Changing a nanobody against a bacterial WGR domain protein

The target was a WGR domain-containing protein from Bradyrhizobium valentinum: MRSADVQEGFYYEKANRRGWLRLAVKVRGDTVTYIDFTGIGECTGFGRWAQRRLTLAEARAEFPREVAKISEQIAIVSAKAEATNFRARHS

The starting nanobody, numbered sequentially along its chain: QVQLVESGGGLVQAGDSLRVSCAGSGFVFELAGMGWFRQAPGKEREFVASISPRGSANYADSVRGRFTISRDNAESMMYLQMNSLKPEDTAVYYCAAQNLDFSPRLYRGEVDYWGQGTQVTVSS

Here is the predicted structure of the unmutated complex.
């Protein structure tokens, strides 16, 4: 798919590799910020990586374990980023 | 597509309490900074309160101690509890979101998504 077709809040499955998911969080031009099972990432050419778009409900139904891992990463990313902002505010 | 839908506005008397709500969809709610802004007729839209993804709140001086912002990430909801309302609190209240915002405070120029607004009117 084209990068311009990437939508925030949707899960994307890697072309030709079942169950490798990325959650698209923010799109700025050709740059997509995403979360996968390893954490937060950013890339260009996201549309070439992705073959299929899934809603949260669809992703949870088909790939419950993979979605759970991404949910864990969302919590970790949020906690680290908030801790960083707290230090910046007090320095 | 992103939607922020406010509800709970209305007409109340000075000294009353009111709770407004915002439902968010179409983005990763738990990674967004959320906030409330308000706009009275003939005035610029002004900051009221913000809440970080993990619940750290910030308030405009004019509402500190009277208003409480909260969020429920599991339900993708944000709330503003408004106590001891005054006629000068009369405004359209807007839900606001900044995707991937972990700043201590949400700035108007950095808002990615706005709701349609809900009217709060406080009569004397």
């Amino acid at each position: 798919m084209r990068s311009a077709d990437v939508q925030e809040g949707f899960y994307y499955e890697k072309a030709n590799r079942r169950g490798w998911l990325r959650l698209a969080v923010k799109v700025r031009g050709d740059t997509v910020t995403y979360i996968d099972f390893t954490g937060i990432g950013e890339c260009t050419g996201f549309g070439r990586w992705a073959q299929r778009r899934l809603t949260l409900a669809e992703a949870r139904a088909e790939f419950p374990r993979e979605v759970a891992k991404i949910s864990e990463q969302i919590a970790i990313v949020s906690a680290k980023a908030e801790a960083t902002n707290f230090r910046a505010r007090h320095s | 597509q992103v939607q922020l839908v406010e509800s709970g506005g209305g007409l109340v008397q000075a000294g009353d309490s009111l709770r407004v709500s915002c439902a968010g969809s179409g983005f990763v709610f738990e990674l967004a900074g959320m906030g409330w802004f308000r706009q009275a007729p003939g005035k610029e839209r002004e900051f009221v309160a913000s809440i970080s993804p993990r619940g750290s709140a910030n308030y405009a001086d004019s509402v500190r101690g009277r208003f409480t912002i909260s969020r429920d990430n599991a339900e993708s909801m944000m709330y503003l509890q408004m106590n001891s309302l005054k006629p000068e609190d009369t405004a359209v209240y807007y839900c606001a979101a900044q995707n991937l915002d972990f700043s201590p405070r949400l700035y108007r120029g950095e808002v990615d998504y706005w709701g349609q607004g809900t009217q709060v009117t406080v009569s004397s």

All structures and effects on binding described here were computed, so they are plausible estimates rather than measurements.

The first variant carried L100E, in CDR3 of the binder. The starting design, which served as the parent, had no reliable pose, so the partners of Leu100 were unknown. Predicted affinity fell. The variant could not be placed with confidence either, leaving no contacts to explain the loss.

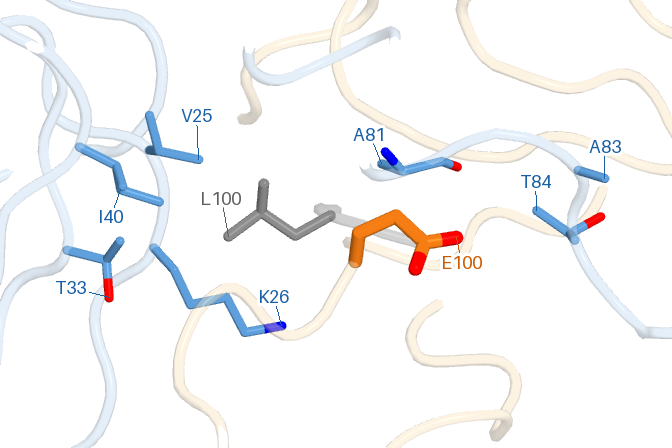
L100E with target residues including Val25, Lys26 and Thr33; in the close-ups, the old side chain is gray, the new one orange and the target blue. Each close-up shows one of several predicted models, with close polar atoms joined by dashes; the discussion ignores those that don't recur across predictions.

R54V+F102D removed a positive charge from CDR2 and swapped an aromatic ring in CDR3 for an acid. Neither old residue had known contacts. The pair gave a predicted loss. The pose remained uncertain, and neither change could be singled out.

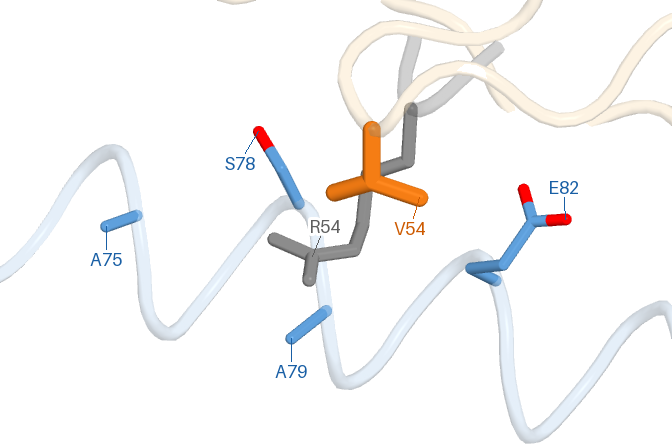
R54V with target Ala75, Ser78, Ala79 and Glu82.

F27Q replaced a CDR1 ring, also without known partners, with a polar amide. Predicted affinity dropped. With no dependable pose before or after, the cause stayed open.

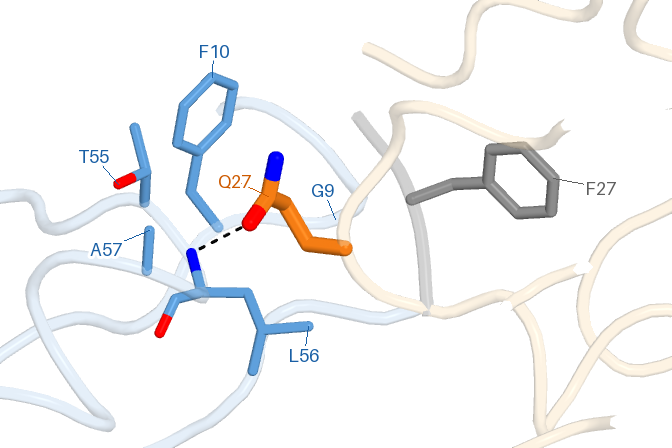
F27Q with target Gly9, Phe10 and Leu56, the old binder laid onto the new pose.

S52T added a methyl group to a CDR2 serine whose surroundings were equally unclear. Predicted affinity was essentially unchanged. The binder still had no settled position, and the starting design stayed the parent.

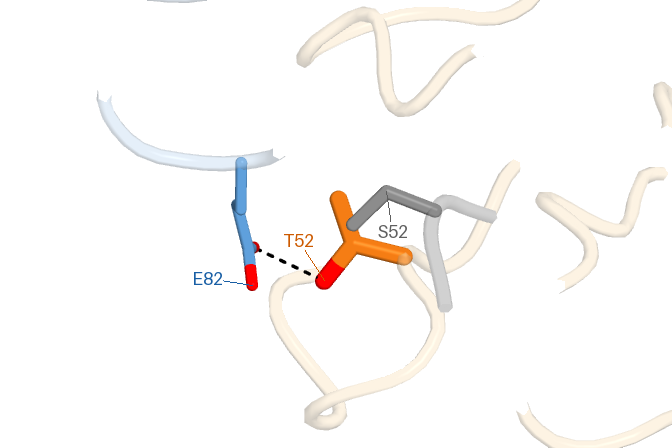
S52T with target Glu82.

D101N+S103A removed a negative charge and a hydroxyl from CDR3, where neither residue had an assignable contact. The result was a predicted gain, and this variant became the parent. A credible pose now appeared, with Ala103 resting against the target's Asn85 and Asn101 making no consistent contact. A neutral, less polar loop may have fitted this surface more easily, though the two changes were not separated.

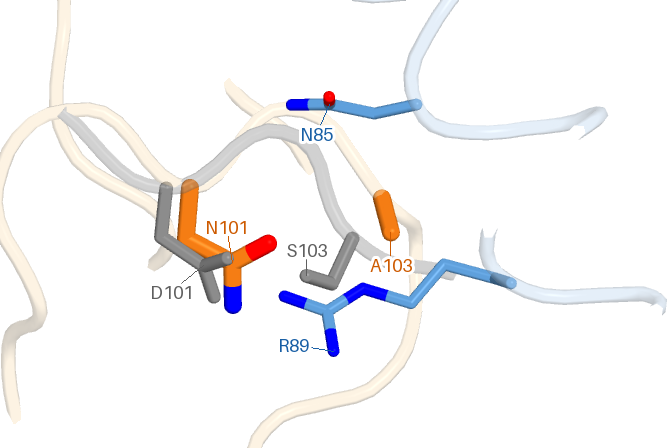
D101N+S103A with target Asn85 and Arg89.

L100V shortened a leucine that, in the new parent, lay against Val25, Lys26 and Thr33 on the target's strands. Predicted affinity fell sharply. The pose became unreliable again. Valine is hydrophobic too, but it is shorter and branches next to the backbone, so it probably could not fill the same space.

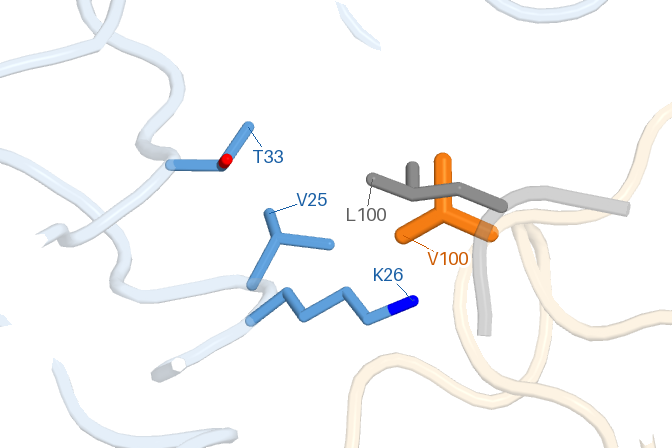
L100V laid onto the parent's pose, with target Val25, Lys26 and Thr33.

S52N+L100E altered that same leucine along with Ser52, which hydrogen bonded to Glu82 on the target's helix. A large predicted loss followed, and the model could no longer place the binder. Glutamate might seem a match for the target's Lys26, but it would also put a charge against Val25. Its earlier loss as a single change made it a suspect, although Asn52 may have contributed.

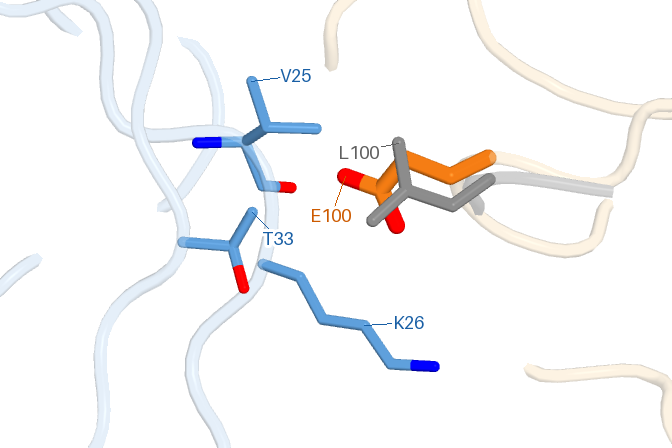
L100E laid onto the parent's pose, with target Val25, Lys26 and Thr33.

L31I+L100I exchanged two leucines for their isomer. Leu31, in CDR1, touched the target's Val25, Ile35 and Ile74, while Leu100 covered the neighbouring strand patch. Predicted affinity dropped steeply, and no trustworthy pose remained. Size and hydrophobicity were preserved, so shape probably mattered at one or both sites: isoleucine, like valine, branches close to the backbone.

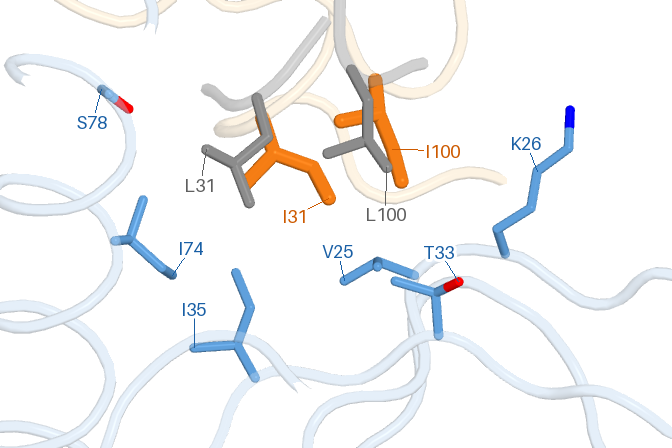
L31I+L100I with target Val25, Lys26, Thr33, Ile35, Ile74 and Ser78.

F102S took away a CDR3 ring that sat on Ser78 and Ala81 of the target's helix. This brought a large predicted loss and left the pose undefined. Small helix residues offer a shallow surface that a broad ring can cover, and serine presumably left it bare.

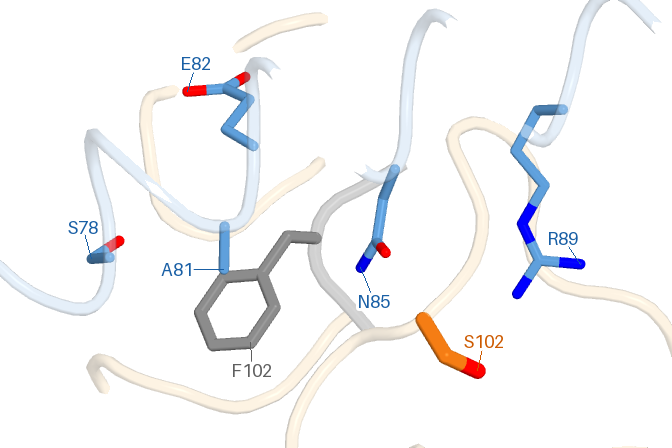
F102S laid onto the parent's pose, with target residues including Ser78, Ala81 and Glu82.

F27N+S56G changed Phe27, which only grazed the target's Gly9, and Ser56 in CDR2, which hydrogen bonded to the target's Glu82. Predicted affinity fell, and the placement became doubtful. Glycine could not supply the serine's hydroxyl, and Phe27 may have helped shape CDR1, but their shares in the loss were unknown.

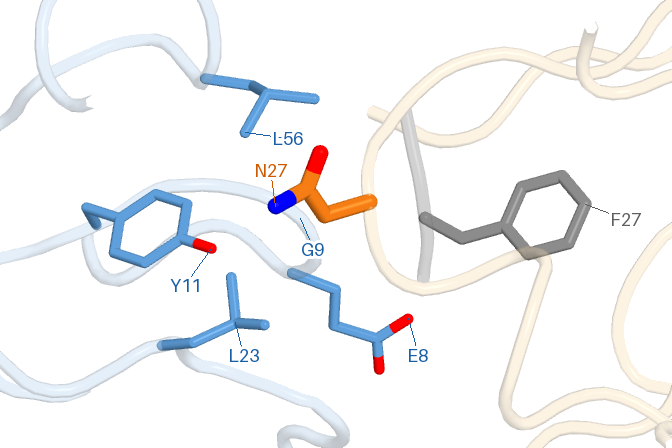
F27N laid onto the parent's pose, with target residues including Glu8, Gly9 and Leu23.

D112L put a hydrophobic side chain in place of a CDR3 aspartate that just brushed the target's Lys26. The predicted loss was large, and the variant had no convincing pose. So light a contact hardly explained this, though attraction between opposite charges, or support for the loop's shape, may have been lost.

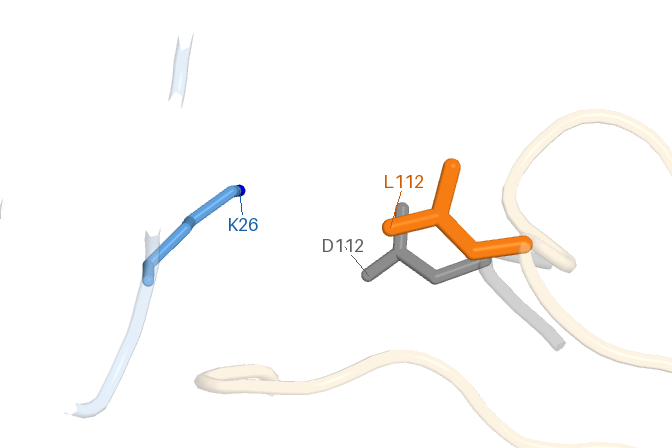
D112L with target Lys26.

S52T was then made in the current parent, where Ser52 hydrogen bonded to the target's Glu82. Predicted affinity rose, and the variant became the parent. Thr52 kept the bond and also packed against Glu82. Elsewhere, the binder's Asn99 gained packing and a backbone hydrogen bond with the target's Lys26, and Pro104 met the target's Asn85. The binder's Leu31 lost touch with target Ile35, and its Ser56 no longer bonded to Glu82. The same change had been neutral in the starting design, which suggested that the methyl helped only once the binder was seated.

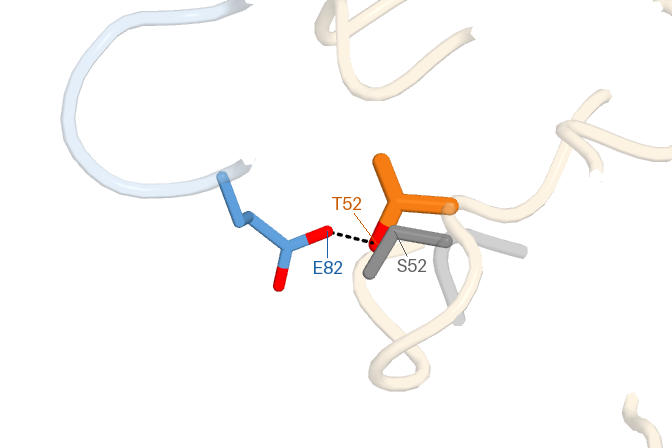
S52T with target Glu82.

N99T+G109S changed two CDR3 residues. Asn99 hydrogen bonded to the target's Glu8 and Val25 backbone, besides its contacts with Lys26, while Gly109 only skimmed the target's His90. Predicted affinity held about level, and the parent was kept. Thr99 bonded to Lys26 through both backbone and side chain but gave up the other contacts, perhaps an even trade. Ser109 remained marginal to His90.

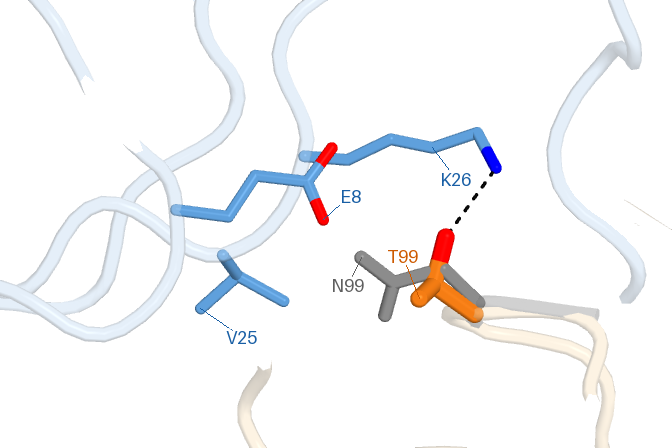
N99T with target Glu8, Val25 and Lys26.

F27T+L100D replaced Phe27, lightly touching the target's Glu8 and Gly9, and Leu100, which now also packed against the target's Ala88 and shared a backbone hydrogen bond with it. Predicted affinity fell a long way, and the pose was no longer dependable. A short acid on a largely nonpolar patch was a likely cause, consistent with the other Leu100 replacements, but Thr27 could not be excluded.

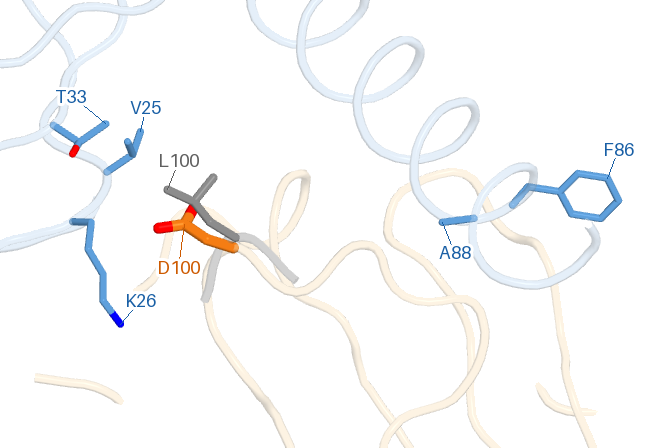
L100D with target Val25, Lys26, Thr33, Phe86 and Ala88.

Q98A+N99T trimmed Gln98 in CDR3, which hydrogen bonded to the backbone of the target's Ala88, and again replaced Asn99, the partner of target Glu8, Val25 and Lys26. The pair produced a predicted gain and became the parent. Ala98 had no lasting contact, and Thr99 made the same two bonds to Lys26 as before. With hydrogen bonds lost overall, the contacts did not explain the gain. The smaller residues may have let the loop settle better, but neither was tried alone.

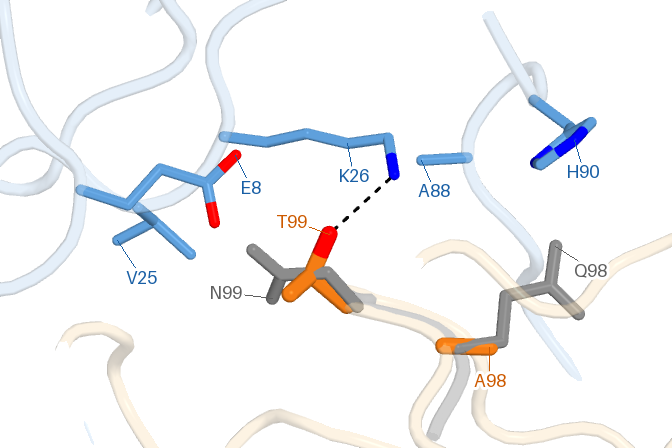
Q98A+N99T with target Glu8, Val25, Lys26, Ala88 and His90.

R108L removed the charge from a CDR3 arginine that had no persistent contact with the target. Predicted affinity barely moved, and the change was not kept. Leu108 made no regular contact either, so the position probably lay outside the interface.

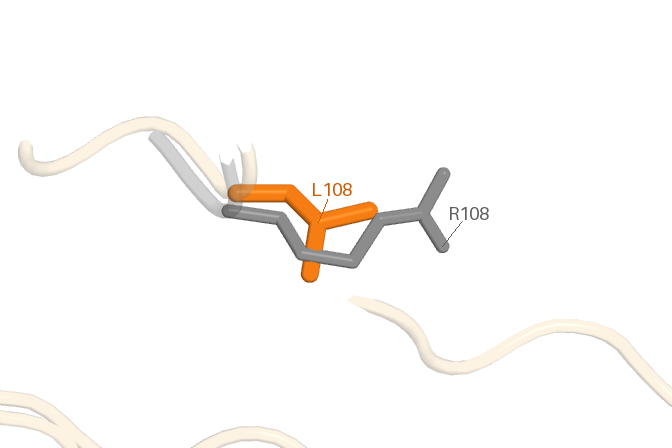
R108L, with no target residue close enough to be drawn.

The best design overall carried S52T+Q98A+N99T+D101N+S103A. It showed a large predicted gain over the start, with an interface modelled at moderate confidence.

Its sequence was: QVQLVESGGGLVQAGDSLRVSCAGSGFVFELAGMGWFRQAPGKEREFVASITPRGSANYADSVRGRFTISRDNAESMMYLQMNSLKPEDTAVYYCAAATLNFAPRLYRGEVDYWGQGTQVTVSS

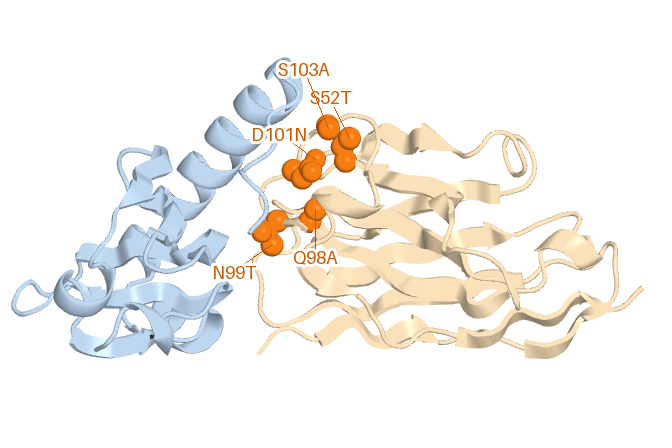
The whole final complex, with the target pale blue, the binder pale orange and the side chains that differ from the start as orange spheres.

The predictions favored a binder that covered both the target's strands and its helix with well-shaped hydrophobic groups. On the strands, that meant Leu100 against target Val25, Lys26 and Thr33, with the binder's Val28 and Leu31 also meeting Val25. On the helix, it meant the Phe102 ring over target Ser78, Ala81 and Glu82. The backbones of Leu100 and Phe102 also bonded to the target's loop at Ala88 and Phe86, respectively.

Around this core, the models favored polar partners for the target's charges: Thr52 and Arg54 for Glu82, Thr99 and Asp112 for Lys26, Glu110 for Arg87 and Tyr113 for Glu8. The last two were never varied. Small or neutral residues at binder positions 98, 99, 101 and 103 were favored as pairs. The changes to avoid, by these predictions, were acids or branching near the backbone at position 100, small polar residues at 102, leucine in place of Asp112 and polar replacements for Phe27, even though the last two positions looked marginal when changed.